An aspartate in a surface loop, flanked by other acidic residues, marks the site studied here on a two-component response regulator protein from Pirellulaceae. The binder is a nanobody, numbered sequentially along its chain rather than by an antibody scheme. All structures and binding effects are computed, not measured, and may be mistaken.

Target sequence: MQSLHVLVIEDDVDFANTLEMTLRASHHHVTVTHNWLSVMAKLRTDDFDLIVADVETPTGNGLTALEFLNQDDAVAKIEKVFVTGRDDAETMRRCREMNAAYLHKTPRVFAELDEFVRSICNTPARVHA

Starting nanobody: QVQLVESGGGSVQAGGSLRLSCAASGNIDSIRSIGWFRQAPGKEREGVAALKRIGGVTYYADSVKGRFTVSLDNAKNTVYLQMNSLKPEDTALYYCAAKDNRGGYNALLPENYNYWGQGTQVTVSA

Here is the predicted structure of the unmutated complex.
Amino acid sequence: MQSLHVLVIEDDVDFANTLEMTLRASHHHVTVTHNWLSVMAKLRTDDFDLIVADVETPTGNGLTALEFLNQDDAVAKIEKVFVTGRDDAETMRRCREMNAAYLHKTPRVFAELDEFVRSICNTPARVHA
Amino acid sequence: QVQLVESGGGSVQAGGSLRLSCAASGNIDSIRSIGWFRQAPGKEREGVAALKRIGGVTYYADSVKGRFTVSLDNAKNTVYLQMNSLKPEDTALYYCAAKDNRGGYNALLPENYNYWGQGTQVTVSA
């Protein structure tokens, strides 16, 4: 299984640590950040395969932040999954319009994240004759 | 180290097609993205098309969207650039380049790439 480089944006330190441990147990490289200023700096210096983000952060709404950053097509093409306690239809709609996956924070979320990441690893580049 | 060898350049009339090849060898397991860049006389090197190996994501400069296609043959470790509907403005020296994760997110910026081929000339006549 290929290793991904994952950026985790989560202000809850304990939840972020559990996300990190889950991903590292599957041999992925994880960078954790707790604010949106660190996200911009990290994107300029590292190339990530996946962004795992919470919607609600003390520095702002993660959906709004990524909607803004996605105006750059290269950022828009980075795979995204939101892991959030929000379960309202508007949150789910905004994730879909961004082409981001949505995972609700339940006890099963770590297993669901691992399954989602496996689906990314199994999508090879196309070969054209 | 990684070695990249381009081939497939040449001269063609406007409206024609060419396919460039980039064969990769060496320590290629660390390579995450492979891209095509071009430099016309008196201009800076610019990104043309790129492909991320995981997930198959492709990137294209606006000037080539719909005309050029980047693809990968994993078995041969070879990246292709299919160039259709060529224009005189596409005349340039074309480079293959590869990167790992140390560069930034933008796959069309030359400064994010670590390994470079020697280049292959493409000339499109009016």

That aspartate is target D47. In the starting model it forms salt bridges with binder K52 and K99 and backbone hydrogen bonds with CDR3. Binder Y105 lies against target L43, D72, A74 and V75, while CDR2 reaches across to target L4 and K77. Each variant changes the binder and is compared with the best design so far.

The first variant, R32->Q + G55->Q + Y59->W, is predicted to bind worse. Originally, R32 in CDR1 hydrogen-bonds to the backbone of target S3; in CDR2, G55 pairs with the backbone of target T123 and Y59 rests on A74 and K77. The variant has no reliable pose, so the responsible change is unclear.

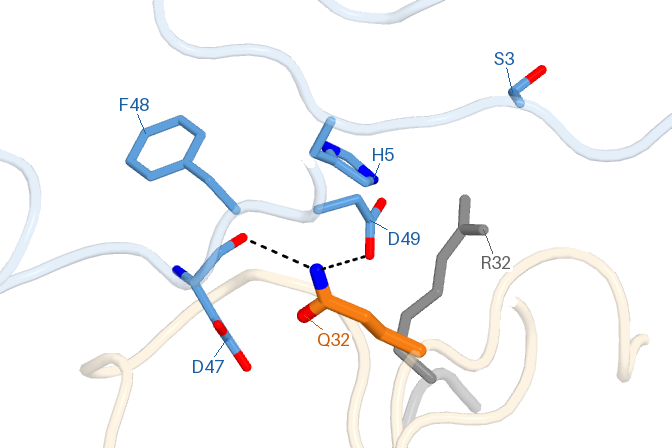
R32->Q near target S3, H5 and D47, with the old side chain gray, the new one orange and target residues blue. Dashes in these pictures mark polar contacts in a single prediction; a bond that most other predictions lack is treated as absent in the text.

With G104->K + Y105->F in CDR3, computed binding goes down sharply. Phenylalanine lacks the hydroxyl that can hydrogen-bond to target D72, and lysine adds a long side chain where glycine only skims the target's L43 to D47 stretch. Either could explain why no dependable complex emerges.

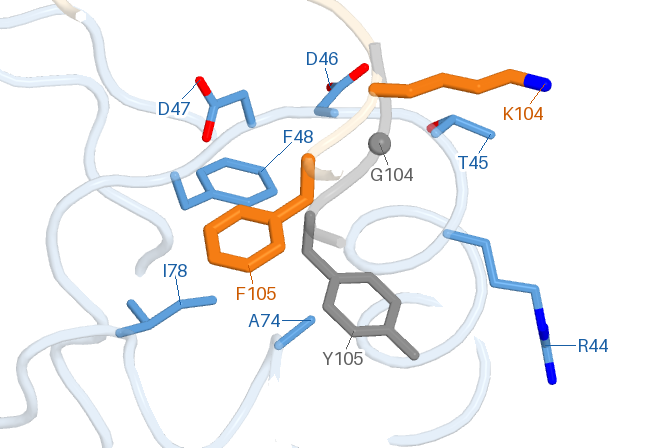
G104->K + Y105->F beside target R44 to F48 and A74.

G55->R + V57->T + K99->R is predicted to bind better. Where glycine offered only backbone, R55 forms a salt bridge with target E79, packs against I120 and A125, and hydrogen-bonds to the backbone at T123 and A125. Arginine suits such a spot, with a hydrocarbon stem and a charged tip. T57 keeps valine's contact with target K77. In CDR3, R99 lies against target D47 without the former salt bridge, while binder R32 gains one. The contacts point to R55, although it is not tested alone, and all three changes are carried forward.

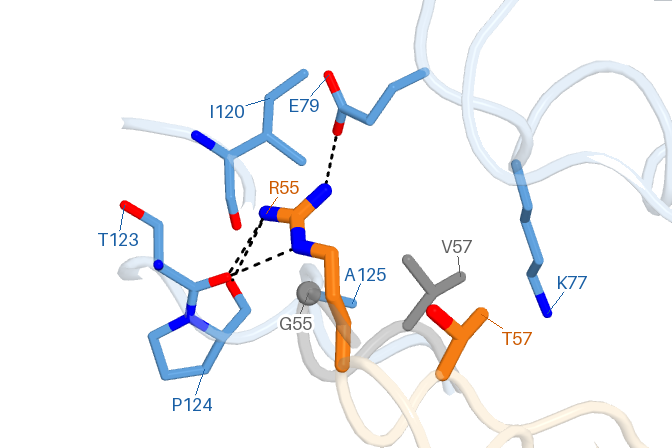
G55->R + V57->T among target K77, E79, I120 and A125.

For I54->Y + R55->E + Y105->F, computed binding falls steeply, and the pose is uncertain. Glutamate puts a negative charge where arginine paired with target E79, which probably causes repulsion. Tyrosine also enlarges the CDR2 side chain resting on target Q2 and L4, and position 105 again loses its hydroxyl.

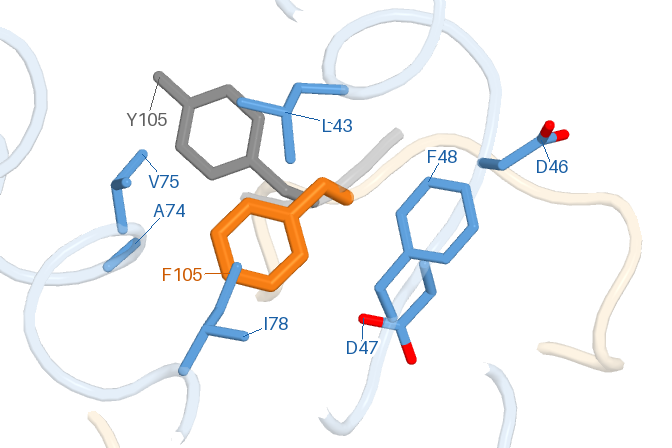
Y105->F near target L43, A74 and V75, with the variant laid onto the earlier design's pose.

K52->V + R55->L + G104->I is predicted to bind far worse. In CDR2, K52 pairs with target D47 and D49, and R55 with E79. Hydrophobic replacements can make none of these salt bridges, and isoleucine may crowd the target loop. The model finds no convincing placement.

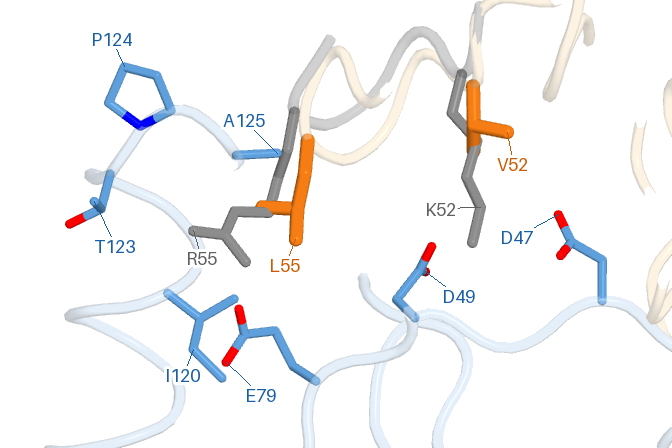
K52->V + R55->L near target D47, D49 and E79, overlaid on the earlier design's pose.

Computed binding drops a long way with I54->S + Y59->H + G104->H. Serine and histidine offer less nonpolar surface to target L4 and A74, respectively, and a ring replaces the CDR3 glycine. Without a trustworthy pose, these explanations remain inferences.

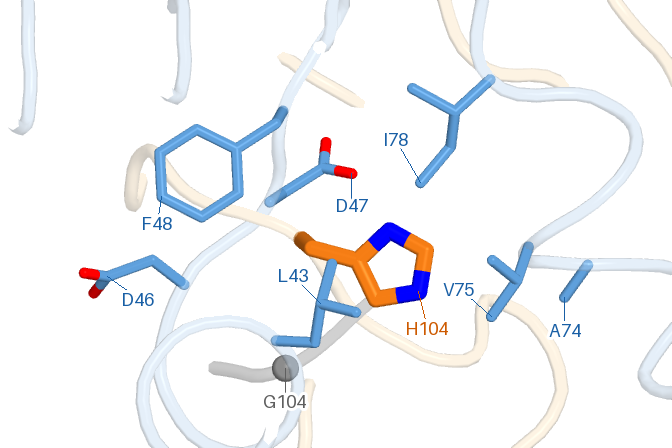
G104->H near target L43, D46 and D47, superimposed on the earlier design's pose.

The pair R55->L + Y59->K is predicted to bind much worse, with no settled pose. Leucine might still cover target I120 but cannot pair with E79. Lysine replaces the ring lying on target K77 with a like charge.

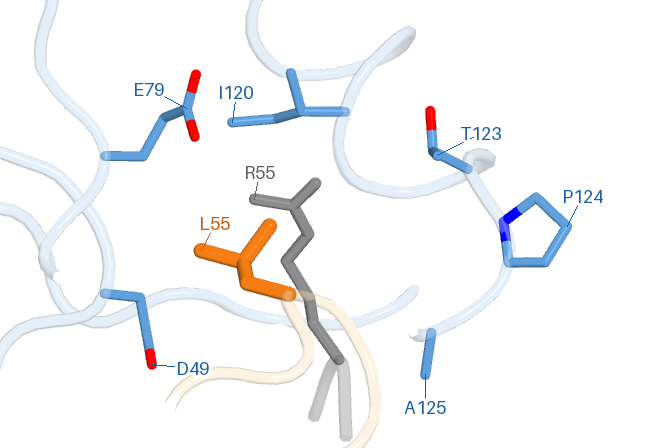
R55->L near target E79, I120 and A125.

After N101->R + R102->T + G103->N, computed binding goes down. This CDR3 variant can still be placed, and its contacts shift. T102 takes over the packing on target H5 from position 101 and pairs with the backbone of D47, which R101 only grazes. N103 loses glycine's backbone hydrogen bonds to target D46 and D47, and binder Y105 loses its bond to L43. New contacts, including a salt bridge from R99 to target D47, apparently do not compensate.

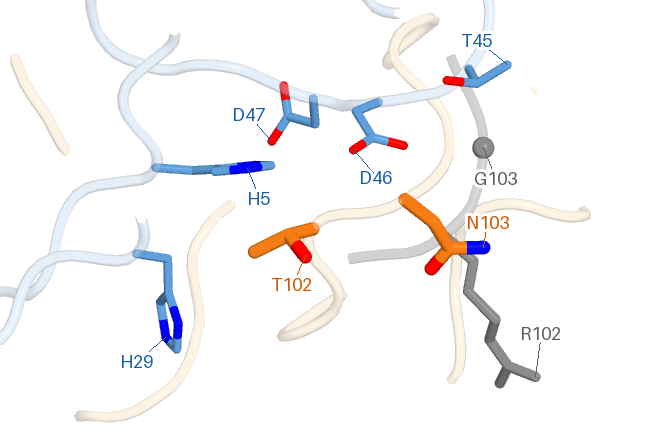
R102->T + G103->N beside target H5, T45, D46 and D47.

With K52->R + I54->L + N114->Q, computed binding goes up. R52 keeps the salt bridges to target D47 and D49, though not the hydrogen bond to the F48 backbone. L54 stays on target L4 and trades Q2 for D49 and I120, plausibly a better hydrophobic fit. Position 114 in CDR3 has no lasting target contact before or after. The credit cannot be divided, and the three changes join the best design so far.

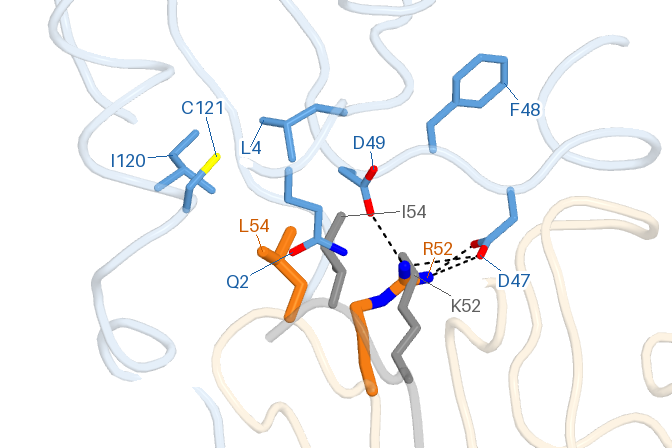
K52->R + I54->L among target L4, D47, D49 and I120.

R55->K + R99->L + G103->E is predicted to bind far worse and gives no credible pose. Lysine preserves the charge facing target E79, but the other changes remove a positive charge beside target D47 and add a negative one, probably a poor match for this acidic loop.

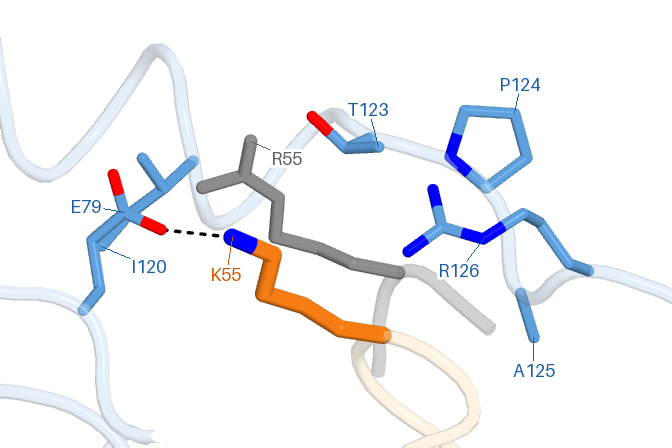
R55->K near target E79, I120 and T123.

Computed binding goes down heavily for R32->H + Y59->R + G103->D, which cannot be placed with confidence. By now R32 forms salt bridges with target D47 and D49, which a mostly neutral histidine is unlikely to keep. Arginine faces the like charge of target K77, and aspartate approaches the acidic loop.

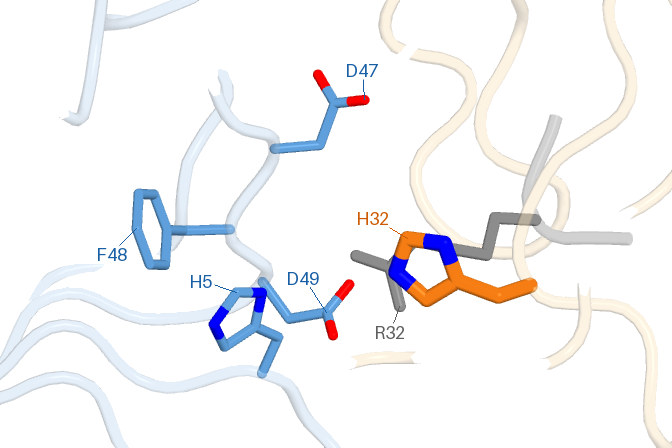
R32->H near target H5, D47 and D49.

L54->V + R55->G + N106->Y is predicted to bind much worse. Valine shortens the reach toward target L4 and I120, and glycine gives up the E79 salt bridge. Tyrosine adds bulk where CDR3 only brushes target A74. No firm pose distinguishes these effects.

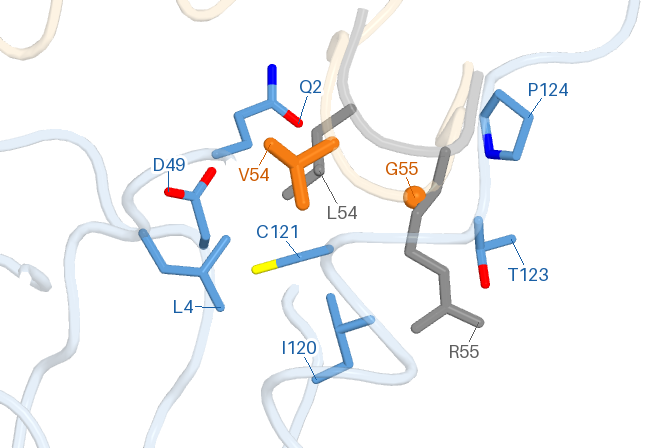
L54->V + R55->G near target L4, D49 and I120.

R99->S + G104->K brings a large fall in computed binding and an unresolved pose. Serine withdraws a long, positive side chain from target D47. Lysine might seem to suit the acidic loop, but position 104 may simply lack room for it.

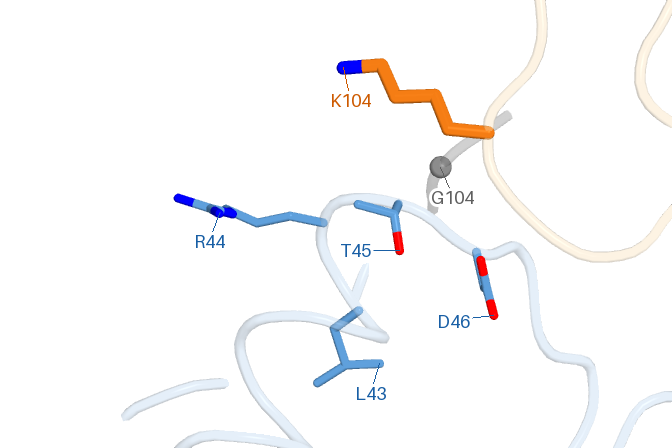
G104->K beside target L43 to D46.

The variant R55->W + G103->K + Y105->R is predicted to bind far worse, without a reliable complex. It removes the charge paired with target E79 and the ring covering L43, A74 and V75, and it adds a side chain where CDR3 meets the D47 backbone.

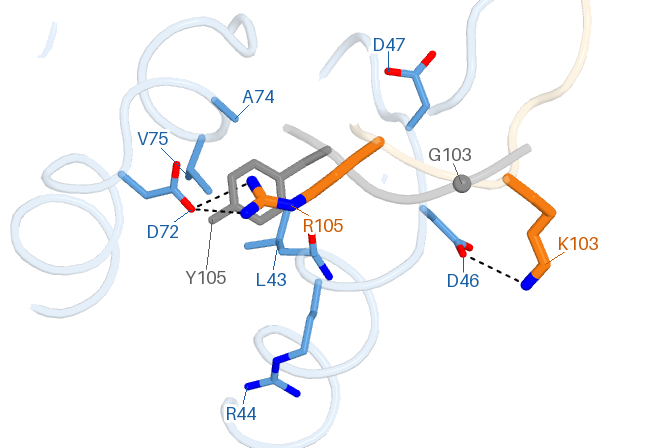
G103->K + Y105->R near target L43, D47, D72 and V75.

With T58->S + G103->Y, computed binding goes down sharply and the pose is again doubtful. T58 in CDR2 binds target K77 through its backbone, which serine could also do. Suspicion therefore falls on the tyrosine, whose bulk may keep CDR3 from pairing with the backbone of target D47.

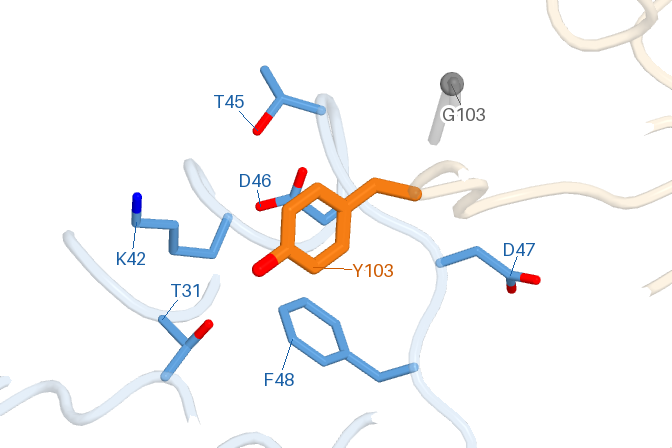
G103->Y near target T45, D46 and D47, shown on the earlier design's pose.

R32->Q + S33->K in CDR1 is predicted to bind better. Q32 gives up arginine's salt bridges but still hydrogen-bonds to the backbone of target D47 and to D49. K33 forms a salt bridge with D47, where serine had no steady contact, and binder R52 gains a hydrogen bond to the target F48 backbone. The positive charge has in effect moved along by one residue. R32->Q also appeared in the first variant, so its value may depend on the accompanying changes. Both changes are kept.

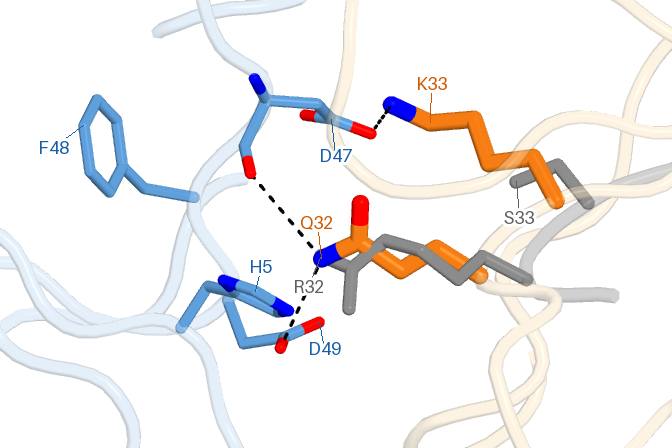
R32->Q + S33->K beside target H5, D47 and D49.

Computed binding falls far with T57->I + G104->E + Y105->H. G104 now hydrogen-bonds to the backbone of target R44, an approach that glutamate could obstruct. Histidine may not span target L43 and D72 as tyrosine does, and isoleucine adds bulk against K77. The pose is too uncertain to confirm any of this.

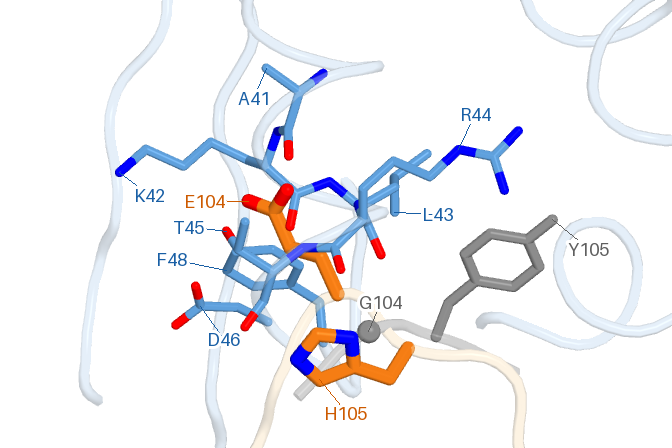
G104->E + Y105->H near target L43 to D46, laid onto the earlier design's pose.

K33->R + G103->K + G104->E is predicted to bind far worse, with no dependable pose. Arginine retains the charge facing target D47, so the likelier cause is the loss of both glycines, whose backbones follow the target from R44 to D47.

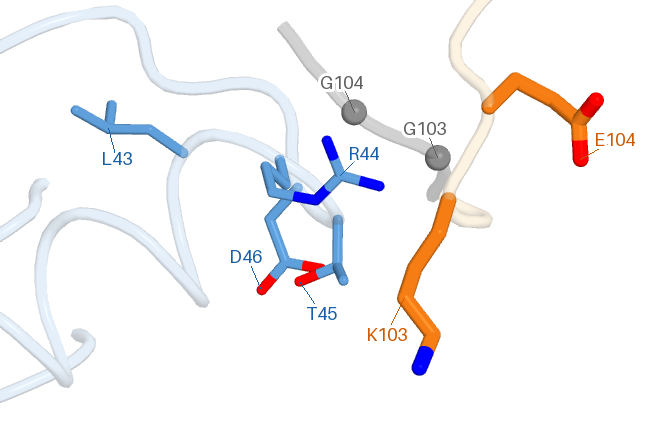
G103->K + G104->E beside target L43 to D46.

The best design overall carries R32->Q + S33->K + K52->R + I54->L + G55->R + V57->T + K99->R + N114->Q. It is predicted to bind far better than the starting nanobody, with a confidently modelled interface.

Final nanobody: QVQLVESGGGSVQAGGSLRLSCAASGNIDSIQKIGWFRQAPGKEREGVAALRRLRGTTYYADSVKGRFTVSLDNAKNTVYLQMNSLKPEDTALYYCAARDNRGGYNALLPENYQYWGQGTQVTVSA

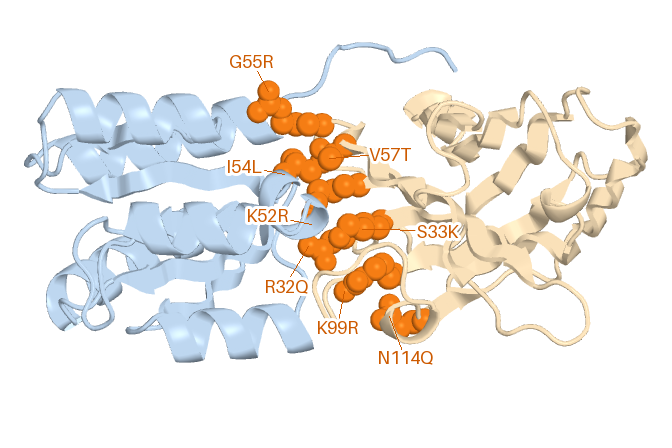
The final complex, with the target pale blue, the binder pale orange and side chains that differ from the start as orange spheres.

For this target, the predictions favor positive side chains at binder positions 33, 52 and 99 around target D47, with R52 and a hydrogen-bonding Q32 also reaching D49. In CDR2 they favor leucine at 54 against target L4, arginine at 55 between E79 and I120, and tyrosine at 59 over A74 and K77, beside T57 and T58. In CDR3 they favor N101 against target H5, glycines at 103 and 104 for close backbone pairing, and tyrosine at 105 to cover L43, A74 and V75 while hydrogen-bonding to D72.

The predictions argue against side chains of any kind tried at 103 and 104, negative charge near the target's acidic residues, and replacing R55, Y59 or Y105. Because changes are always made together, these preferences are patterns across variants rather than isolated effects.